The starting design was an antibody Fv against a bacterial plasmid stabilization protein. Its heavy-chain loops lay across the target's first strand and neighbouring helices, while its light-chain loops covered the end of one helix and the loop beyond.

Target: MYTIVVSHSAEKDLERLPNAILKRVVIAIDGLASEPRPSGCKKLKGEKEQLYRVRIGDYRIIYMIADKIQVVDIRRIRHRKEVYE

Starting design: VH: QVQLQQSGAELVRPGASVTLSCKASGYGERTLSIHWVKQTPVHGLEWIGTIYPFVRYEAYNQKFKGKAILTAGKSSSTAYMELRSLTSEDSAVYYCTGFAGAGDYWGQGTLVTVSA VL: DVVMTQTPLSLPVSLGDQASISCRSSQSNPGGFFSNSVHWYLQKPGQSPNLLIYKGEKLGSGVPDRFSGSGSGTDFTLKISRVEAEDLGVYFCSQSMGGPYTFGGGTKLEIK

Structure prediction before any mutation:
């Protein structure tokens, strides 16, 4: 199984989530430990790093997978409209 | 490598409370969730609840609501479980573990003995 | 609550035997993001549980490939192709598919 690591930016993002979505987001992040590439994940194009995202409601979990050390690094949790900031 | 270190064995009287600790080290300092599990010969393994230290969120098995209280230290590297109003039914080994029900790493367990 | 019914309760073997342990859930896996959320643990005497198999079939870290998991729906199986002395102990299944997480009652793997 993969070890989940939460970046400082992702910690701050989690703190700002509405309670209704927070539960779903943390459960989904836990699920990445056993399946880092779940159905519906998307590899982000144009990034130097191998970044992925999954959708939970109107939010995106953005993460990196390091398969050789079996780590999932949670980078950001963003509302889809925050992309234009 | 994640390691979970639990507090030492407790011998306590009925009606008292006890607080157990679980300290994460290595990658576990950034672990999203800590789960608590009770083990007895009669009931086997029972999930008590989960704490998400970064967001101060707790989820409980309804059976343990009011019995167990989950908290986290300020650094989020230590999780705590208070067991309240102890009875002989609370005598057990208590584990902390990472990941929801699929825990890849477990603490060594804390024996709680409730005796008159 | 999802009830996990584990059989047998005790499984006496000789070293080198093949062993098979069954776990049945009271509800089907709901599928989707968390499809096949049944896991297997070994608890050796005096130790904490150790993960063997997650998501029904995936080997835990450092687990030898003589262990395998299979199953779907409500029926799940753990197999050991050739039992070694270090495999002795109590095996538990668990589910993370709905409600509180629950465990099977355990199967003691012991020498005949």
């Amino acid at each position: 199984m993969y070890t989940i690591v939460v970046s400082h930016s992702a910690e701050k993002d989690l703190e700002r989530l509405p309670n209704a979505i927070l539960k779903r987001v943390v459960i989904a992040i836990d699920g990445l430990a056993s399946e880092p590439r779940p159905s519906g994940c998307k590899k982000l194009k144009g990034e130097k790093e191998q970044l992925y995202r999954v959708r939970i409601g109107d939010y995106r979990i953005i993460y990196m997978i390091a398969d050789k050390i079996q780590v999932v690094d949670i980078r950001r949790i963003r509302h889809r409209k925050e992309v234009y900031e | 490598q994640v390691q979970l270190q639990q507090s030492g064995a407790e011998l306590v009287r009925p009606g008292a409370s006890v607080t157990l600790s679980c300290k994460a080290s290595g990658y576990g300092e950034r672990t999203l969730s800590i789960h608590w599990v009770k083990q007895t010969p009669v009931h086997g393994l029972e999930w008590i609840g989960t704490i998400y230290p970064f967001v101060r969120y707790e989820a409980y098995n309804q059976k343990f609501k009011g019995k167990a209280i989950l908290t986290a230290g300020k650094s989020s590297s230590t999780a705590y479980m208070e067991l309240r109003s102890l009875t002989s039914e609370d005598s057990a080994v208590y584990y902390c573990t990472g990941f929801a029900g699929a825990g890849d790493y477990w603490g060594q367990g804390t024996l709680v003995t409730v005796s008159a | 609550d999802v009830v996990m019914t584990q059989t047998p309760l005790s499984l006496p073997v000789s070293l080198g035997d093949q062993a098979s342990i069954s776990c049945r859930s009271s509800q089907s896996n709901p599928g989707g993001f968390f499809s096949n959320s049944v896991h297997w643990y070994l608890q050796k005497p005096g130790q904490s549980p150790n993960l063997l198999i997650y998501k029904g079939e995936k080997l835990g870290s450092g687990v030898p490939d003589r262990f395998s998991g299979s199953g779907s729906g409500t029926d799940f199986t753990l197999k050991i192709s050739r039992v070694e002395a270090e495999d002795l102990g109590v095996y538990f299944c668990s589910q993370s598919m709905g409600g509180p997480y629950t465990f099977g009652g355990g199967t003691k793997l012991e020498i005949k």

All structures and binding outcomes here were computed, and none was measured experimentally. Numbering runs sequentially along each chain. Each step altered the incumbent, the best design so far, and its substitutions were discarded unless noted.

## Step 1: Around the target's first residue

Valine went in place of heavy-chain Asp104, and leucine in place of light-chain Tyr54. Both originals touched target Met1, and the tyrosine also met Ser34. Predicted affinity was lower. The variant could not be placed reliably, so its contacts offered no explanation.

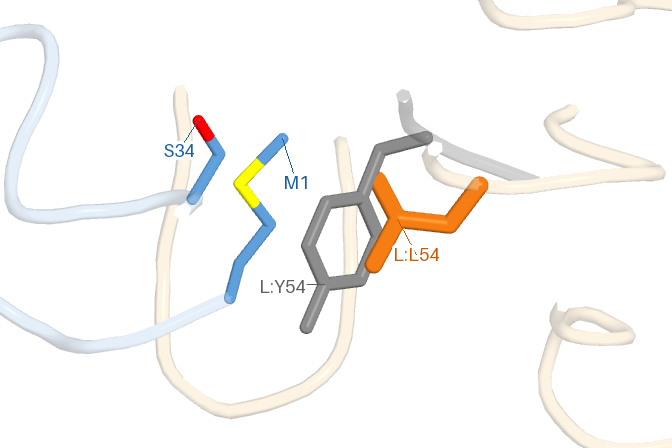
Leucine in place of light-chain Tyr54 near target Met1 and Ser34, with the old side chain gray, the new orange and target residues blue. Only one of the repeated predictions is pictured each time, with dashes for its possible hydrogen bonds; a bond that most other predictions lack is treated as absent in the text.

## Step 2: Two light-chain rings

The light chain received leucine in place of Phe33, which rested on target Pro38, and phenylalanine in place of Tyr54. Predicted binding was essentially unchanged. Leucine only grazed the target, but phenylalanine kept tyrosine's contacts with Met1 and Ser34, suggesting that the hydroxyl was dispensable.

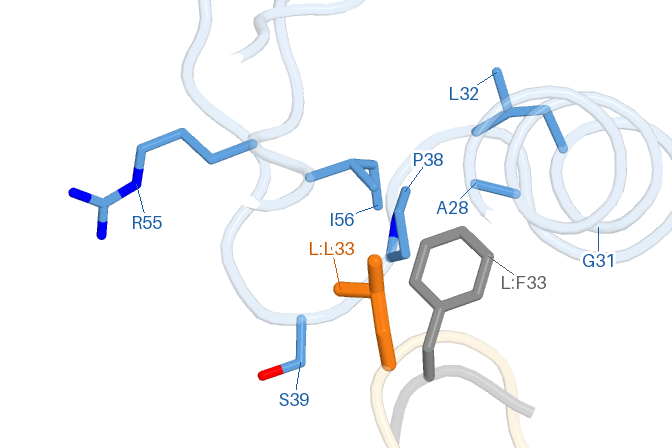
Leucine in place of light-chain Phe33, near target Pro38, Ser39 and Ile56.

## Step 3: Heavy-chain Val55 and Phe99

Alanine was put in place of heavy-chain Val55, which touched target Leu14 and Leu22, and leucine in place of heavy-chain Phe99, which touched Met1 and Ala33. The variant was predicted to bind far more tightly and became the incumbent.

Alanine made only glancing contact and leucine none that lasted, but heavy-chain Thr31 gained target Val6 and heavy-chain Phe54 gained Ile29. Trimming bulk may have let these neighbours settle, despite hydrogen bonds lost elsewhere. Neither substitution could be credited alone.

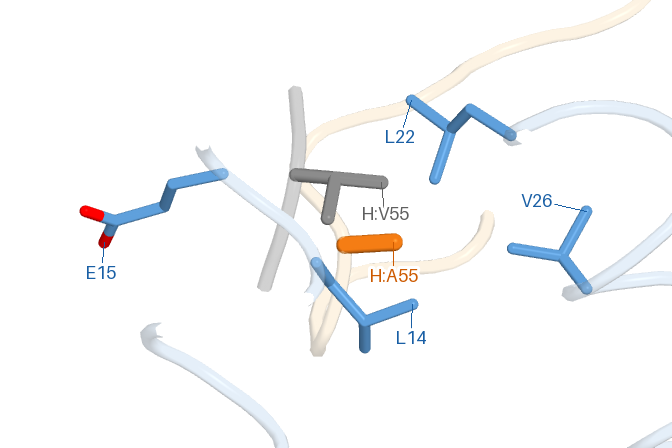
Alanine in place of heavy-chain Val55, near target Leu14, Leu22 and Val26.

## Step 4: Light-chain Tyr54 and Lys55

Next came glutamine in place of light-chain Tyr54, beside target Met1 and Ser34, and glutamate in place of light-chain Lys55, beside Ser34 and Glu35. Predicted binding was sharply reduced. No dependable structure emerged, although repulsion from Glu35 and loss of the ring were plausible causes.

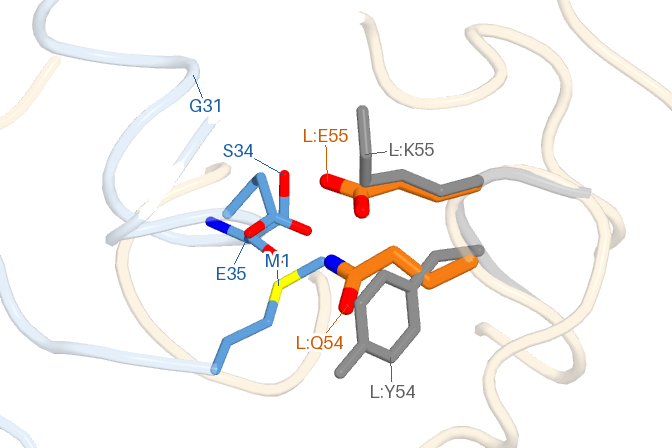
Glutamine and glutamate in place of light-chain Tyr54 and Lys55, overlaid on the incumbent's pose near target Met1, Ser34 and Glu35.

## Step 5: Heavy-chain Tyr27 and Phe54

The heavy chain took asparagine in place of Tyr27, which lay against target Thr3, Val5 and Val71, and serine in place of Phe54, which covered Val6, Leu14 and Ile29. The pair was predicted to destabilize the complex greatly. Asparagine held no contact and serine merely brushed target Glu11, so lost hydrophobic packing was the likely cost.

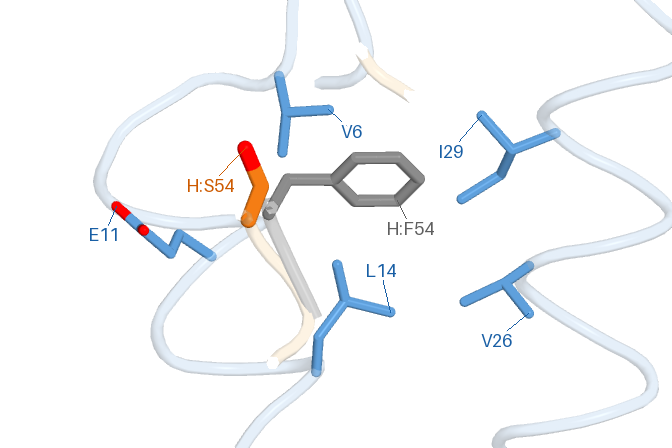
Serine in place of heavy-chain Phe54, near target Val6, Glu11, Leu14 and Ile29.

## Step 6: Heavy-chain Thr31 and Ala100

Serine in place of heavy-chain Thr31 accompanied leucine in place of heavy-chain Ala100. Threonine had hydrogen-bonded to target Ile4's backbone and touched Val6, while alanine skimmed Met1 and Ser34. Predicted affinity held about level. Serine bonded to Val6's backbone instead, apparently preserving the hydroxyl's role, and leucine remained peripheral.

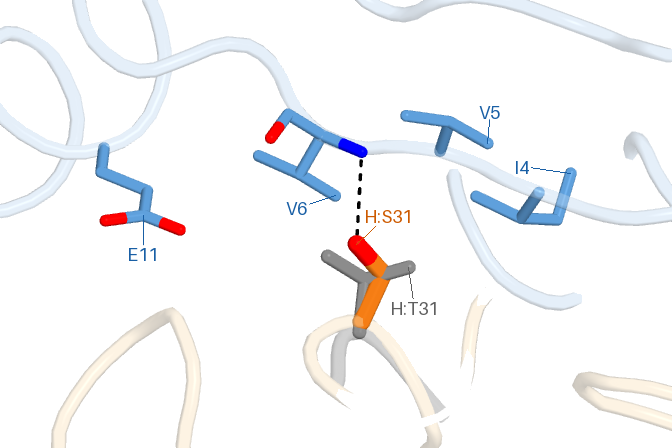
Serine in place of heavy-chain Thr31, near target Ile4, Val5 and Val6.

## Step 7: Heavy-chain Tyr57 and light-chain Gly98

Proline went in place of heavy-chain Tyr57, which lay along target Leu22, Lys23 and Val26, and asparagine in place of light-chain Gly98, which had no regular partner. Predicted affinity was much lower. The binding geometry was uncertain, but proline removed a broad ring and may have distorted the loop.

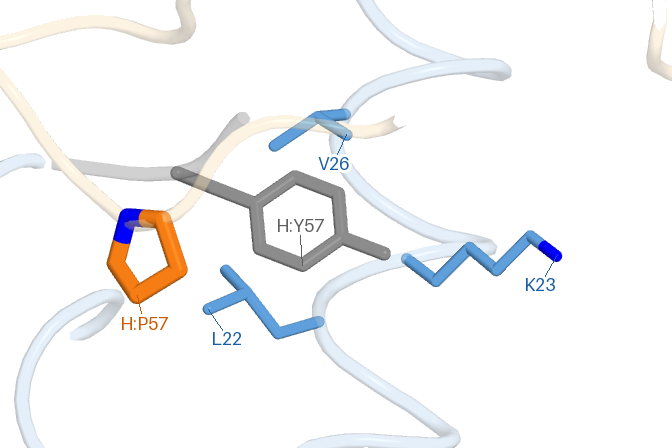
Proline in place of heavy-chain Tyr57, overlaid on the incumbent's pose near target Leu22, Lys23 and Val26.

## Step 8: Two heavy-chain tyrosines

This step put tryptophan in place of heavy-chain Tyr27, on target Thr3, Val5 and Val71, and phenylalanine in place of heavy-chain Tyr57, on Leu22, Lys23 and Val26. The variant was predicted to bind far more weakly. Tryptophan scarcely reached Val5, and phenylalanine lost Leu22. Aromatic character alone seemed insufficient at one or both positions.

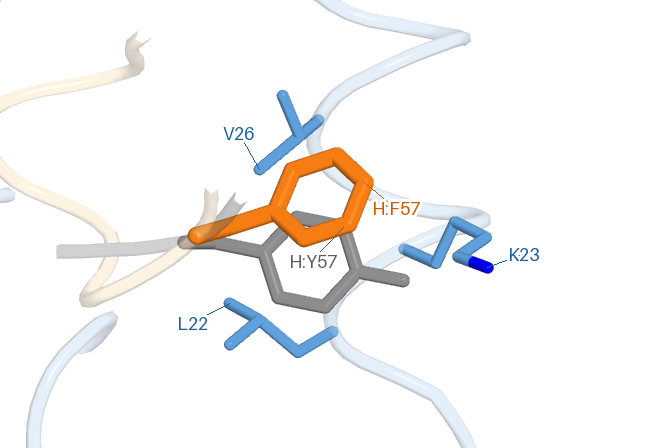
Phenylalanine in place of heavy-chain Tyr57, near target Leu22, Lys23 and Val26.

## Step 9: Heavy-chain Ala100 and Asp104

The third heavy-chain loop received tyrosine in place of Ala100 and methionine in place of Asp104, both of which had grazed target Met1. Predicted binding was reduced. Tyrosine engaged target Asp30 and methionine settled on Met1, but heavy-chain Thr31 lost Val6. The added bulk may have shifted the fit along the strand.

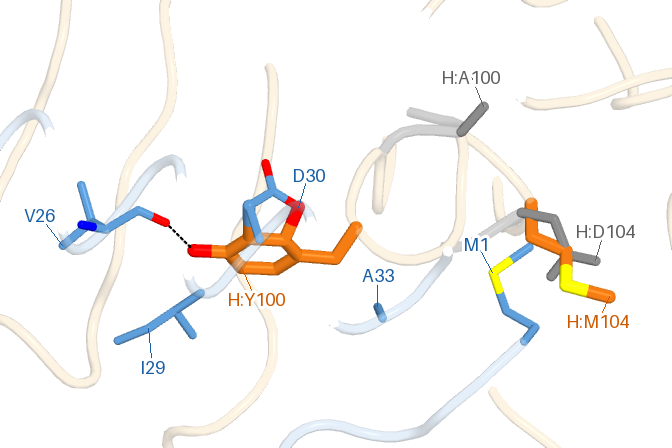
Tyrosine and methionine in place of heavy-chain Ala100 and Asp104 near target Met1 and Asp30, with the incumbent overlaid on the new pose.

## Step 10: Heavy-chain Thr31 and light-chain Tyr101

Leucine was tried in place of heavy-chain Thr31, the partner of target Ile4 and Val6, with valine in place of light-chain Tyr101, which lacked lasting contact. These substitutions were predicted to diminish binding. Valine stayed unengaged, leucine only skimmed the strand, and heavy-chain Phe54 lost target Leu14 and Ile29. Removing the hydroxyl probably released an anchor.

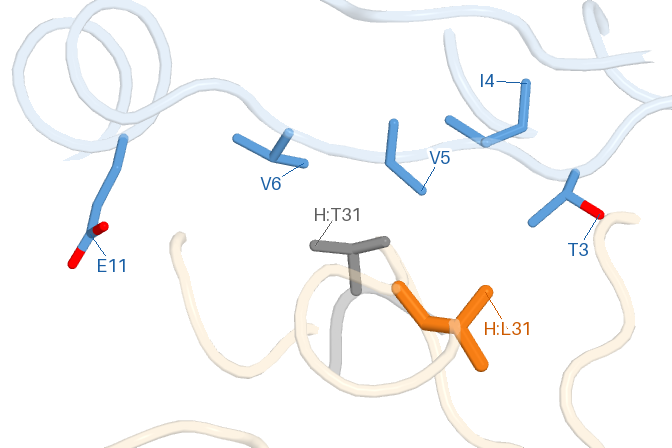
Leucine in place of heavy-chain Thr31, near target Thr3, Ile4 and Val6.

## Step 11: Heavy-chain Ser33 and light-chain Tyr54

Lysine went in place of heavy-chain Ser33, which hydrogen-bonded to target Asp30, and methionine in place of light-chain Tyr54, beside Met1 and Ser34. Predicted affinity was far lower, and no trustworthy pose resulted. Despite its complementary charge, lysine may have been too long, and the missing ring may also have mattered.

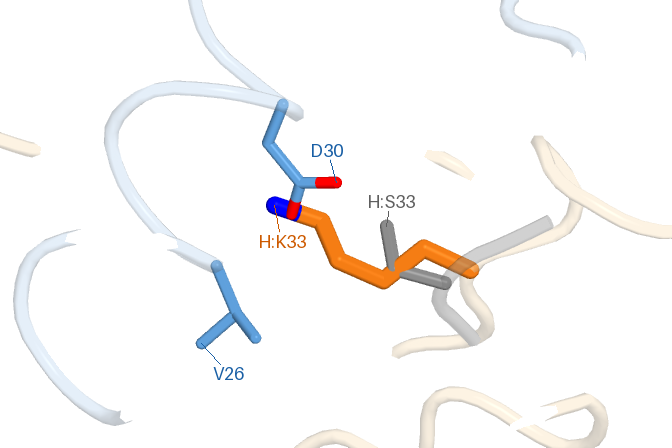
Lysine in place of heavy-chain Ser33, overlaid on the incumbent's pose near target Val26 and Asp30.

## Step 12: Two heavy-chain glycines

The heavy chain took leucine in place of Gly28, loosely adjoining target Thr3 and Ile4, and serine in place of Gly101, loosely adjoining Asp30, Ala33 and Ser34. Predicted binding stayed much the same. Neither newcomer engaged firmly, which probably explained the tolerance.

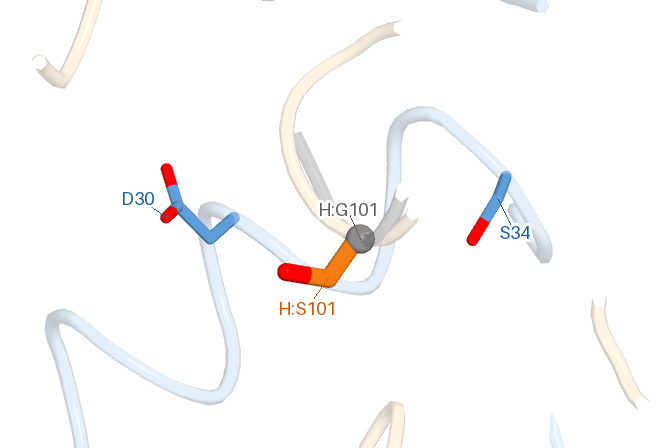
Serine in place of heavy-chain Gly101, near target Asp30 and Ser34.

## Step 13: Heavy-chain Phe54 and Gly101

Tryptophan was put in place of heavy-chain Phe54, which covered target Val6, Leu14 and Ile29, and glutamate in place of heavy-chain Gly101, which brushed Asp30. Predicted binding was greatly improved, and both substitutions entered the incumbent.

Tryptophan kept those contacts and added target Val26, while glutamate hardly touched the target. Light-chain Phe33 and Ser35 gained hydrogen bonds to target Ser39 and Glu35, respectively. The larger ring plausibly filled the hydrophobic patch better, though its contribution was not isolated.

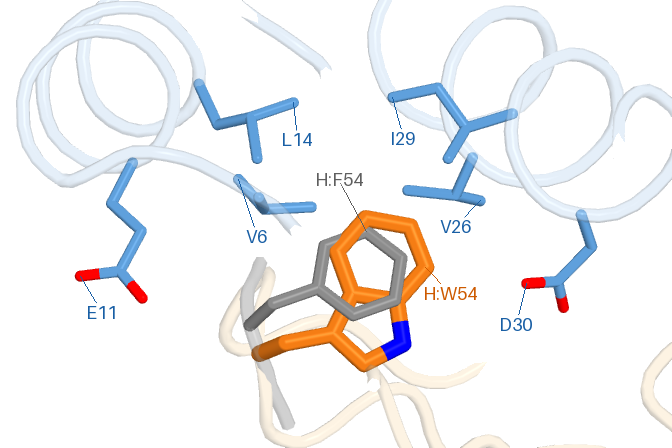
Tryptophan in place of heavy-chain Phe54, near target Val6, Leu14, Val26 and Ile29.

## Step 14: Heavy-chain Arg30 and light-chain Gly32

Proline in place of heavy-chain Arg30 came with alanine in place of light-chain Gly32. Arginine had skimmed target Thr3 through Val5, and glycine Ser39. The variant was predicted to bind more weakly. Proline remained marginal, alanine held no contact, and light-chain Phe33 lost its backbone bond to Ser39. Both substitutions restrict backbone freedom, which these loops may have needed.

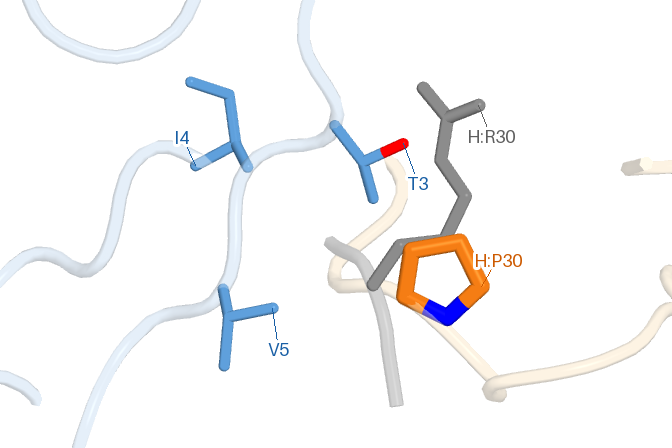
Proline in place of heavy-chain Arg30, near target Thr3, Ile4 and Val5.

## Step 15: Heavy-chain Trp54 and Tyr57

The second heavy-chain loop received leucine in place of Trp54, on the target's hydrophobic patch, and valine in place of Tyr57, on target Leu22, Lys23 and Val26. Predicted affinity fell steeply. Leucine touched only Val6 and Glu11, and valine lost Val26. These smaller side chains apparently could not span the surface, hydrophobic though they were.

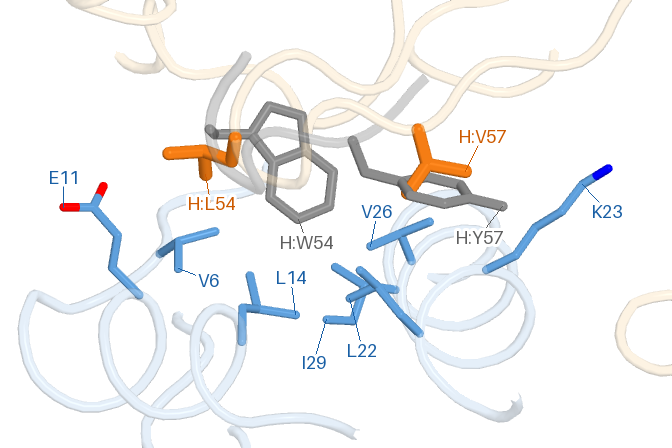
Leucine and valine in place of heavy-chain Trp54 and Tyr57, near target Val6, Leu14, Leu22 and Val26.

## Step 16: Heavy-chain Arg30 and light-chain Phe33

Asparagine went in place of heavy-chain Arg30, which grazed the target's first strand, and serine in place of light-chain Phe33, which touched target Ala28, Pro38 and Ile56 and bonded to Ser39. Together they were predicted to destabilize the complex. Neither kept a partner, and heavy-chain Thr31 lost its backbone pairing with target Ile4. Both sides of the interface seemed to loosen.

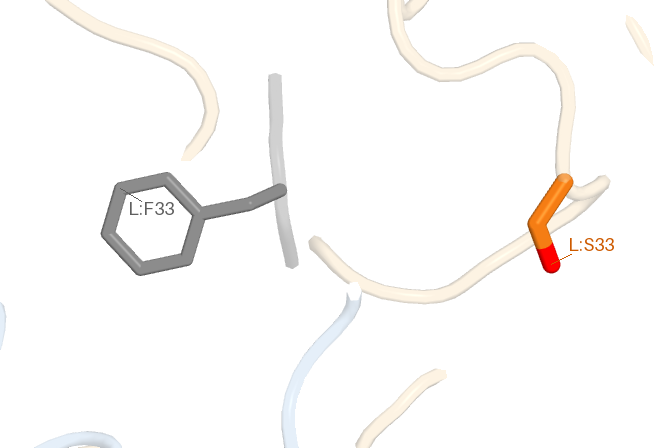
Serine in place of light-chain Phe33, with the incumbent overlaid on the new pose and no target residue near enough to draw.

## Step 17: Heavy-chain Tyr57 and light-chain Lys55

Arginine was tried in place of heavy-chain Tyr57, on target Leu22, Lys23 and Val26, with tyrosine in place of light-chain Lys55, which formed a salt bridge with Glu35. Predicted binding was strongly reduced. Arginine hydrogen-bonded to target Asn19 and nearby backbone but left Lys23 and Val26, and the salt bridge vanished. The new bonds, which must compete with water, probably could not repay those losses.

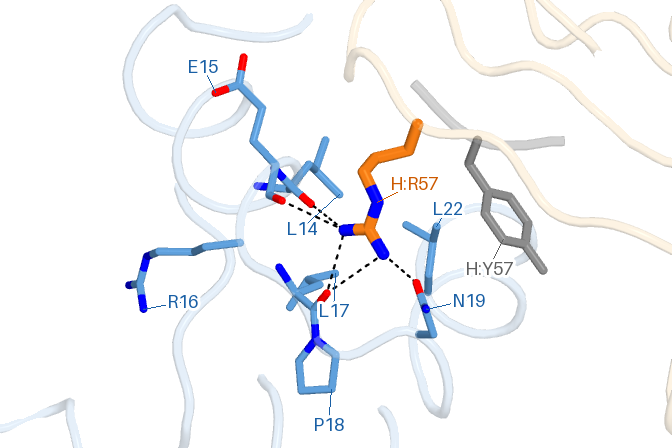
Arginine in place of heavy-chain Tyr57, near target Leu14, Glu15, Leu17 and Asn19.

## What the predictions favored

The best design came from step 13 and was predicted to bind far more tightly than the start. Its heavy chain carried tryptophan in place of Phe54, alanine in place of Val55, leucine in place of Phe99 and glutamate in place of Gly101.

Final design: VH: QVQLQQSGAELVRPGASVTLSCKASGYGERTLSIHWVKQTPVHGLEWIGTIYPWARYEAYNQKFKGKAILTAGKSSSTAYMELRSLTSEDSAVYYCTGLAEAGDYWGQGTLVTVSA VL: DVVMTQTPLSLPVSLGDQASISCRSSQSNPGGFFSNSVHWYLQKPGQSPNLLIYKGEKLGSGVPDRFSGSGSGTDFTLKISRVEAEDLGVYFCSQSMGGPYTFGGGTKLEIK

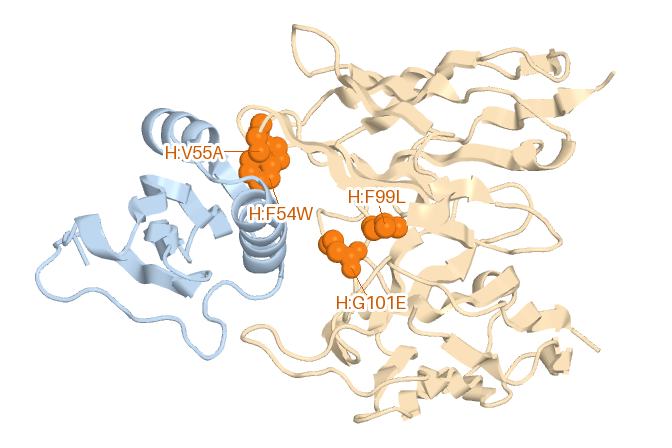
The final complex, with the target pale blue, the binder pale orange and substituted side chains as orange spheres.

Because substitutions came in pairs, individual preferences remained inferences. The predictions favored large rings on the target's hydrophobic surfaces: heavy-chain Trp54 over Val6, Leu14, Val26 and Ile29, heavy-chain Tyr57 along Leu22, Lys23 and Val26, light-chain Phe33 and Phe34 around Pro38, and tyrosine or phenylalanine at light-chain position 54 against Met1.

Around these, they favored small hydroxyl side chains at heavy-chain positions 31 and 33, for the target's strand backbone and Asp30, and positive charges at heavy-chain Arg56 and light-chain Lys55, opposite target Glu15 and Glu35. They argued against shrinking the central rings, replacing polar anchors with bulky side chains, or putting proline at heavy-chain positions 30 and 57.